Changing a minibinder against a Streptomyces oxidase family protein

A tryptophan stands out on one of this target's strands, near a sheet surface of small hydrophobic residues bordered by charged ones. The target is a pyridoxamine 5'-phosphate oxidase family protein from Streptomyces, and the binder is an 87-residue, three-helix miniprotein. All structures and binding effects here are computed predictions, not experimental findings.

Target sequence: MTHRLPPDLRRTVELDPDEALRLLSSVPLGRIVFPIDFPKWALPAVRPVNHILDDGDIIVCARNGAILTAPTEQADSQGVAVAYQADEIDHNTGLRWSVVATGHCHLVTNPEQVARYRAALRPQSDRGPDHVVRIQPDLVTGIRRAVSD

Starting binder: MSRKEILEEAFEVLFRHLEKLVEKYKGLDPDDPEDRKRLRRFGAEAAQIVAYNYYILKFYLPEFTEEEFEEGLEKVIERLKKLLEEQ

Predicted complex (target, then binder):
């Protein structure tokens, strides 16, 4: 008789930031959490998106301003504050790992970079205007499930 | 705990954390430049709370769907908007 999988977070191993980023790069899909309803309140919204990593930055393609709603957010040197999460599930054992990156994002405007990133992101079938967004992580944390139990 | 109970608990915890965050930032004037700065900090903290809740829920209930999270978050946000309207 096998033990039930433990719900306790102490049965997890914390990931180094570099390993967390490697794991994040190993899957094509995550979700970005970003503020909306500005200026009244910056209430959170969640959107699943495809991503790639480029030199530690998380690159996503977002349809037509869904994540970036005002030009002043692009002019701000800090960018728009966001969180990004990705994970991997093992069908036998459940969650294998989970990574959260928090940081700030900016619109990518260089046409050569936009073209390169769109090609790499496996673009959606919609040919309408997409924004390429770069998330620069300030903090990357993650856990993986401990194997011994 | 049942699947339904795990989901309900997760979104109640999320609501309580966001409610406390709303109280921390109560009284903001979006036309005041200093309060706009505080509002951006609220947005950053709120996004982090939601991402962490997603992460924890994935640990306890790894098969939950994006739709279940989106629906749960939508209800939490509706409750928060009602609190903000009562101010």
């Amino acid at each position: 008789m096998t033990h039930r999988l433990p719900p306790d977070l102490r049965r997890t191993v914390e990931l180094d930031p570099d390993e967390a980023l490697r794991l994040l790069s190993s899957v094509p899909l995550g979700r970005i959490v970003f503020p909306i309803d500005f200026p009244k309140w910056a209430l959170p919204a969640v959107r699943p998106v495809n991503h790639i990593l480029d030199d530690g930055d998380i690159i996503v393609c977002a349809r037509n301003g869904a994540i970036l709603t005002a030009p002043t957010e692009q002019a701000d040197s800090q960018g728009v504050a966001v969180a990004y999460q990705a994970d991997e599930i093992d069908h036998n054992t459940g969650l294998r790992w989970s990574v959260v990156a928090t940081g700030h994002c900016h619109l990518v405007t260089n046409p050569e970079q936009v073209a390169r990133y769109r090609a790499a992101l496996r673009p959606q079938s919609d040919r309408g205007p997409d924004h390429v967004v770069r998330i620069q992580p300030d903090l990357v944390t993650g856990i993986r499930r401990a194997v011994s139990d | 705990m049942s699947r339904k109970e795990i989901l309900e608990e997760a979104f109640e915890v999320l609501f309580r954390h966001l409610e406390k965050l709303v109280e921390k930032y109560k009284g903001l004037d979006p036309d005041d430049p200093e309060d706009r700065k505080r509002l951006r900090r609220f947005g950053a903290e709120a996004a982090q709370i939601v991402a962490y809740n997603y992460y924890i829920l994935k640990f306890y209930l790894p098969e939950f769907t994006e739709e279940e999270f989106e629906e749960g978050l939508e209800k939490v946000i509706e409750r928060l908007k009602k609190l903000l309207e009562e101010q």

Each trial alters the working design, the best binder so far. Residues belong to the binder unless marked as the target's.

Problem 1. What happens to binding in the A51->Y variant?

Solution. It likely goes down sharply. A51, in helix 2, lies against the target's V100, and with tyrosine there is no reliable pose. The helix probably sits too close to the sheet to admit a ring. A51 stays.

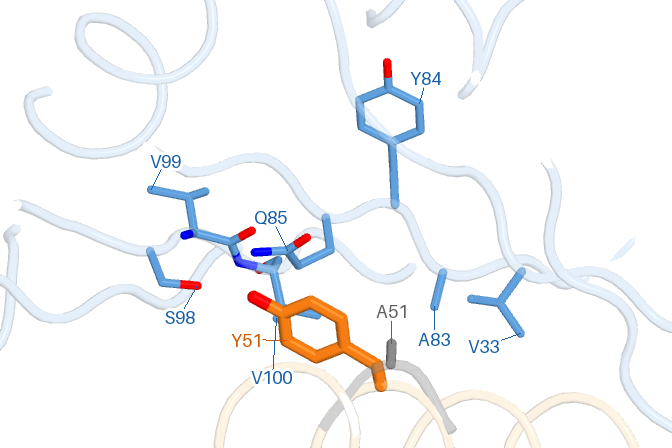
A51->Y laid onto the earlier pose, with the old side chain gray, the new one orange, and target residues including V33 and V100 blue. Each close-up shows one of several predicted models, with close polar atoms joined by dashes; the description keeps to bonds found in a majority of the models.

Problem 2. Does the L39->V variant bind more tightly than the working design?

Solution. No, it is predicted to bind about as tightly. L39, in helix 2, rests on the target's P39, W41 and A42, whereas valine only grazes the target's K40 and A42. The leucine's contacts seem dispensable, but the change is not kept.

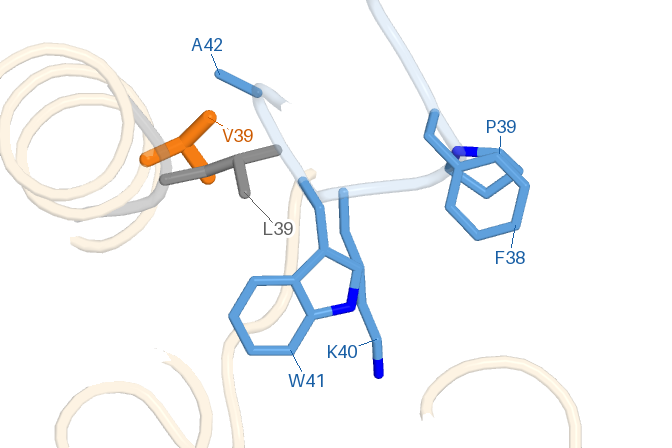
L39->V beside target residues F38 to A42.

Problem 3. What is the expected affinity change for Y54->E?

Solution. A decrease. Y54, in helix 2, hydrogen bonds to the target's R31 and lies against both it and the target's Q85. Glutamate forms a salt bridge with the arginine but loses the glutamine. A carboxylate may be uncomfortable here, with the target's acidic D87 nearby. Y54 stays.

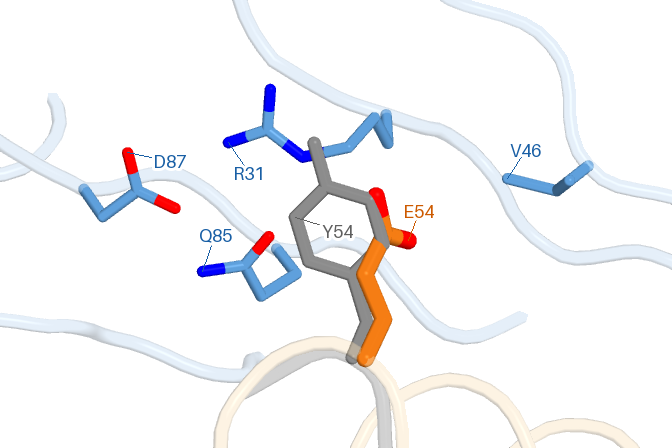
Y54->E with the target's R31, V46, Q85 and D87.

Problem 4. Does binding get worse or better with L84->D?

Solution. Most likely neither. L84, in helix 3, touches the target's W41, as does the aspartate. L39 and F42 lose that ring while K81 gains it, so the contacts around it seem able to rearrange cheaply. The change is not kept.

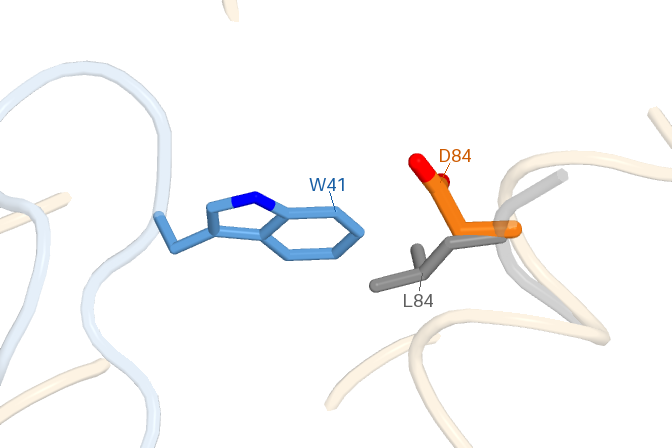
L84->D beside the target's W41.

Problem 5. What happens to binding with L39->Y?

Solution. It likely stays put. Tyrosine lies against the target's F38, W41 and A42 and hydrogen bonds to the target backbone at P39, W41 and A42. Neither shrinking nor enlarging this side chain matters much in the predictions, and L39 remains.

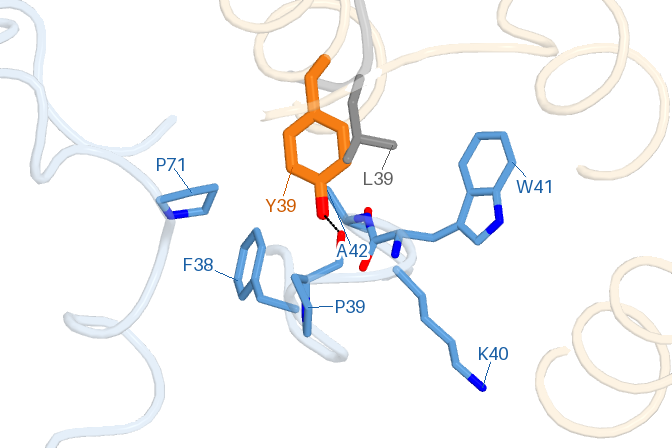
L39->Y with the target's F38 to A42 and P71.

Problem 6. Does the F59->I variant bind more tightly than the working design?

Solution. No, its predicted binding is about the same. F59, late in helix 2, touches the target's D8, L9, T12 and L95. Isoleucine trades these for the target's I143, suggesting that the ring is not essential. The working design is unchanged.

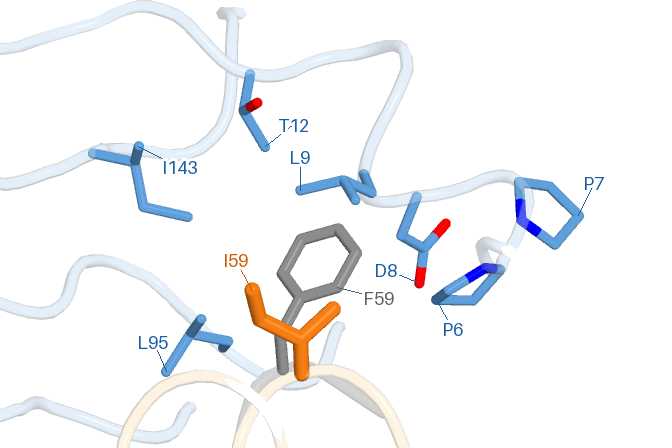
F59->I near the target's D8, L9, T12, L95 and I143.

Problem 7. What is the expected affinity change for K58->R/F59->I?

Solution. An increase. In helix 2, R58 keeps the lysine's contacts: a salt bridge to the target's D87, packing on its I89, and proximity to its like-charged R31. I59 now reaches the target's L9 and L95 as well as I143. Since F59->I alone is neutral, the gain probably needs the arginine, alone or in partnership; its broad guanidinium may engage the carboxylate better. Both changes enter the working design.

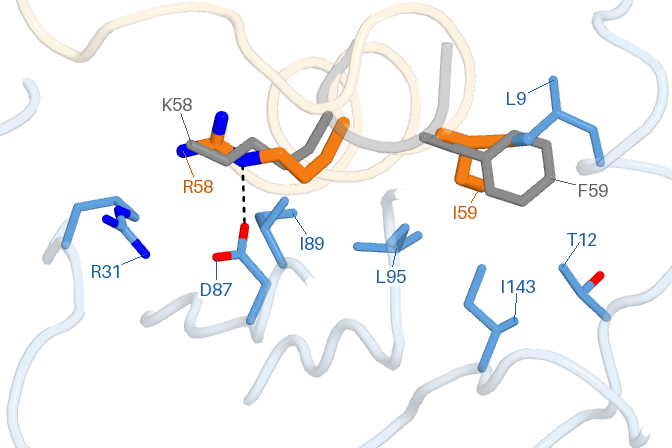
K58->R/F59->I with the target's L9, R31, D87, I89, L95 and I143.

Problem 8. Does binding get worse or better with R40->Q/R58->K?

Solution. Much worse, most likely. R40, in helix 2, has a salt bridge to the target's D76, which neutral glutamine only brushes. K58 keeps the target's I89 but loses the bridge to its D87. Losing two charge pairs could explain the drop, though the trial cannot divide the blame. Both arginines stay.

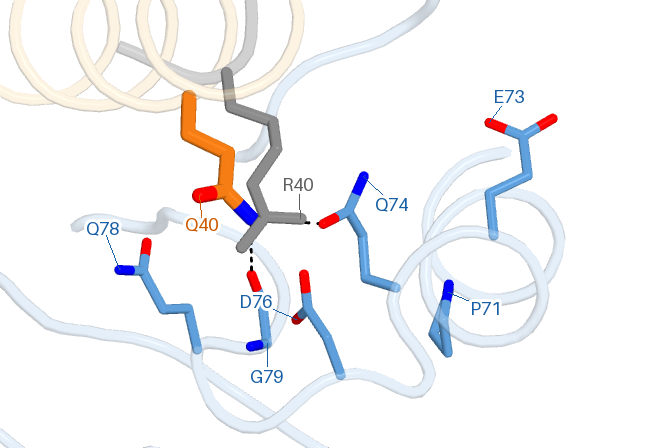
R40->Q near the target's E73, Q74, D76 and G79.

Problem 9. What happens to binding with F42->W?

Solution. It likely goes down. F42, in helix 2, nestles against the target's W41, A42 and L43. Tryptophan makes no lasting contact, and V22, Y25 and L39 all lose the target's W41. The larger ring probably disrupts this hydrophobic cluster, and F42 stays.

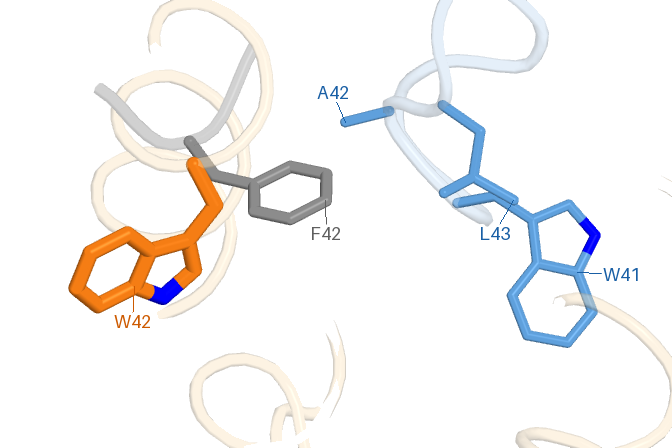
F42->W with the target's W41, A42 and L43.

Problem 10. Does the A47->F variant bind more tightly than the working design?

Solution. No, it is predicted to bind far less tightly. A47, in helix 2, sits on the target's V33. Phenylalanine also reaches the target's F34, A81, V82 and A83, but the binder shifts and loses contacts with the target's W41 and A42. As at position 51, a ring seems to wedge apart closely fitted surfaces. A47 stays.

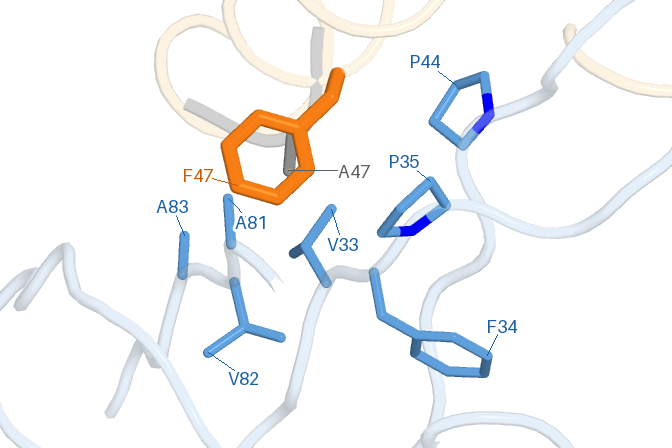
A47->F among the target's V33, F34, A81, V82 and A83.

Problem 11. What is the expected affinity change for I59->K?

Solution. None to speak of. Lysine gives up the target's L9 and I143, keeps its L95, and adds a salt bridge to its D8 and a backbone hydrogen bond with its R10. Polar gains may offset the lost packing. I59 remains.

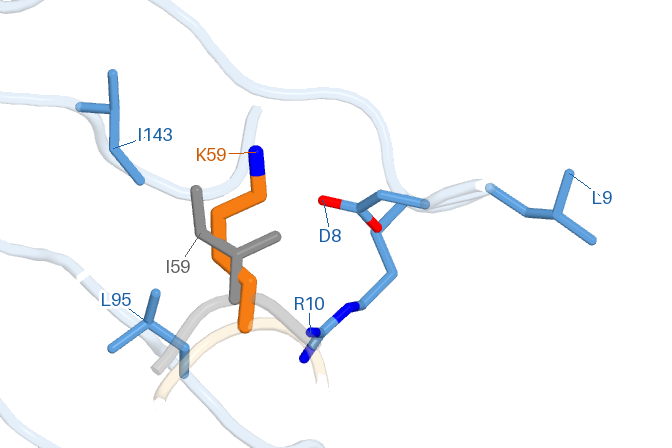
I59->K with the target's D8, L9, R10, L95 and I143.

Problem 12. Does binding get worse or better with V22->L/P62->M?

Solution. Most likely neither. In helix 1, leucine touches the target's W41 just as valine does. In the loop after helix 2, methionine inherits the proline's contacts with the target's I89 and G94. The longer side chains find no new partners, and neither is kept.

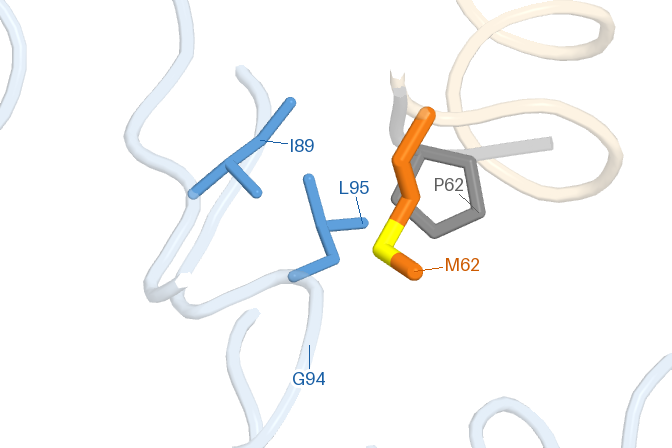
P62->M beside the target's I89, G94 and L95.

Problem 13. What happens to binding with K81->S?

Solution. It likely goes down. K81, in helix 3, lies along the target's F38 and L43. Serine hardly reaches the leucine, and L84 also loses the phenylalanine. The lysine's long hydrocarbon stem probably serves as hydrophobic packing, and it stays.

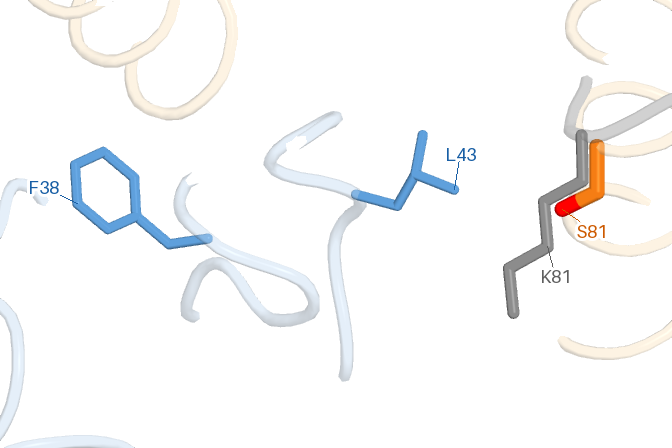
K81->S with the target's F38 and L43.

Problem 14. Does the I59->E variant bind more tightly than the working design?

Solution. No, about equally well in the prediction. Of the isoleucine's partners, glutamate retains only the target's L95, while elsewhere K81 gains a salt bridge to the target's D37. Position 59 appears to tolerate either charge. I59 remains.

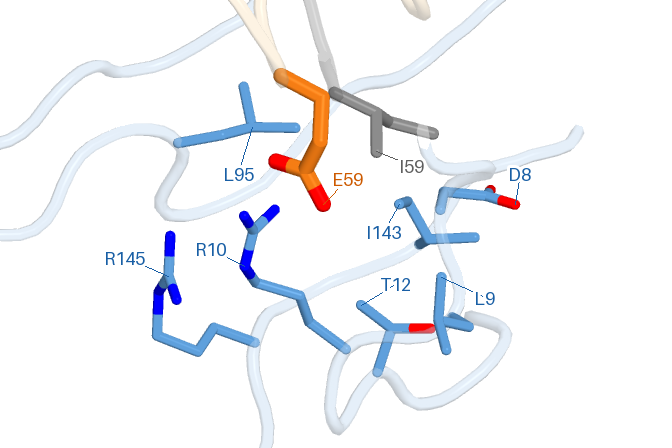
I59->E near the target's D8, L9, L95, I143 and R145.

Problem 15. What is the expected affinity change for R58->K/E66->D?

Solution. Essentially none. K58 touches the target's D87 without a salt bridge. D66, in helix 3, preserves the glutamate's bridge to the target's R31 and adds contact with its P48. This points toward R40->Q as the costlier change in trial 8 and weakens the case for R58, although D66 could be compensating. Neither change is kept.

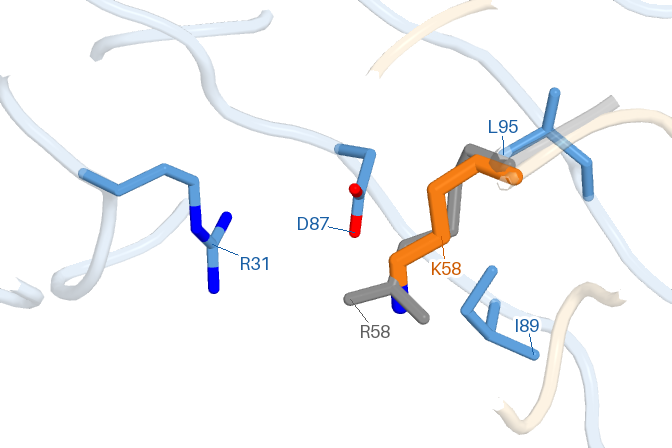
R58->K with the target's R31, D87, I89 and L95.

Problem 16. Does binding get worse or better with Y55->D?

Solution. Better, most likely. Y55, in helix 2, lies over the target's S98, V100 and I143. Aspartate keeps the valine contact and hydrogen bonds to the target's Q85 and S98. A short acceptor seems to suit these polar sheet residues better than a bulky ring does. D55 joins the working design.

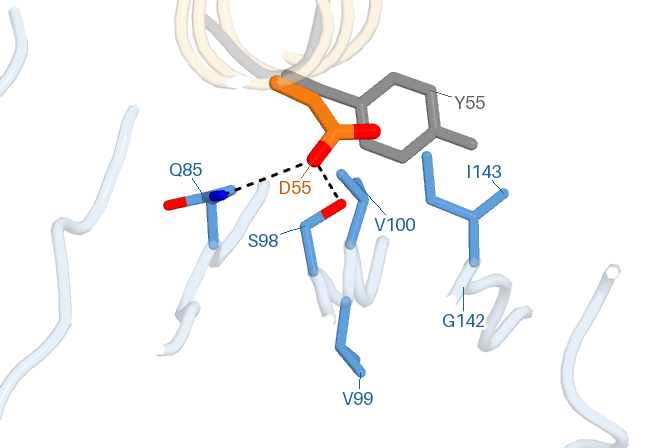
Y55->D with the target's Q85, S98, V100 and I143.

Problem 17. What happens to binding with E9->M?

Solution. It likely stays where it is. E9, in helix 1, only skims the target's T2 and R4, and methionine makes no stable contact. The position appears peripheral, and E9 remains.

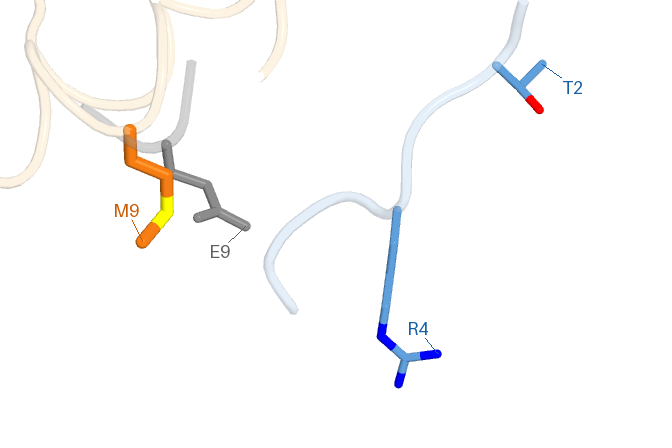
E9->M near the target's T2 and R4.

Problem 18. Does the Y54->M variant bind more tightly than the working design?

Solution. Yes, it is predicted to. Methionine gives up the tyrosine's contacts with the target's R31 and Q85 and makes no steady ones itself. The binder shifts: R40 gains the target's E73, Y52 its T102 and I59 its S98, while F42 loses its L43 and A51 its V100. Local contacts do not explain the gain. Perhaps a flexible, neutral side chain lets the helix settle without the charge that glutamate brings in trial 3. M54 is kept.

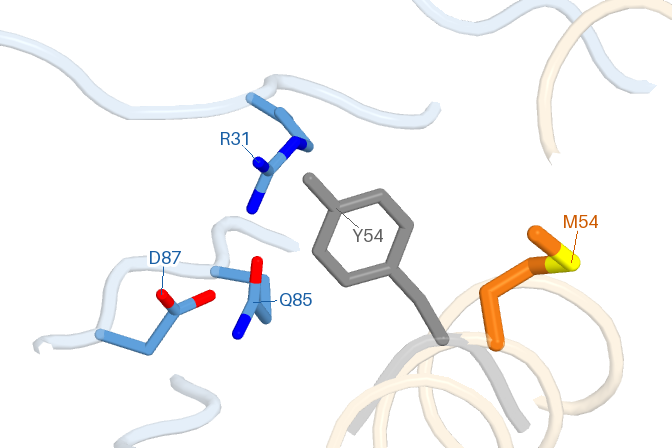
Y54->M with the target's R31, Q85 and D87.

The best design carries Y54->M/Y55->D/K58->R/F59->I. It has a confidently modelled interface and is predicted to bind far better than the starting binder.

Final binder: MSRKEILEEAFEVLFRHLEKLVEKYKGLDPDDPEDRKRLRRFGAEAAQIVAYNMDILRIYLPEFTEEEFEEGLEKVIERLKKLLEEQ

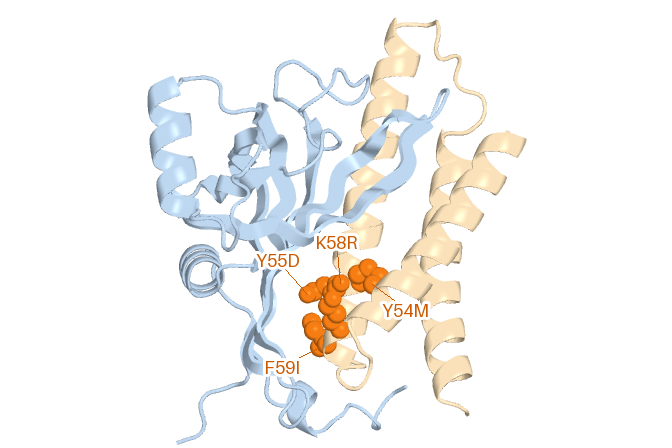
The final complex, with the target pale blue, the binder pale orange, and side chains that differ from the start as orange spheres.

For this target, the predictions favor a helix lying close against the sheet, with small side chains at binder positions 47 and 51, over the target's V33 and V100. Beside them, they favor aspartate at 55, hydrogen bonding to the target's Q85 and S98, and neutral methionine at 54. Around the target's F38, W41 and L43, they favor phenylalanine at 42 and a long side chain such as lysine at 81.

Arginines at 40 and 58 are worth keeping, with less certainty: neither is changed alone, and the final model shows neither of their earlier salt bridges. An acid at 66 pairs with the target's R31 in both forms tried, while positions 9, 39, 59 and 84 appear tolerant. The predictions argue against large rings at 47 or 51, tryptophan at 42, glutamate at 54 and serine at 81, and extra contacts alone are no promise of tighter predicted binding.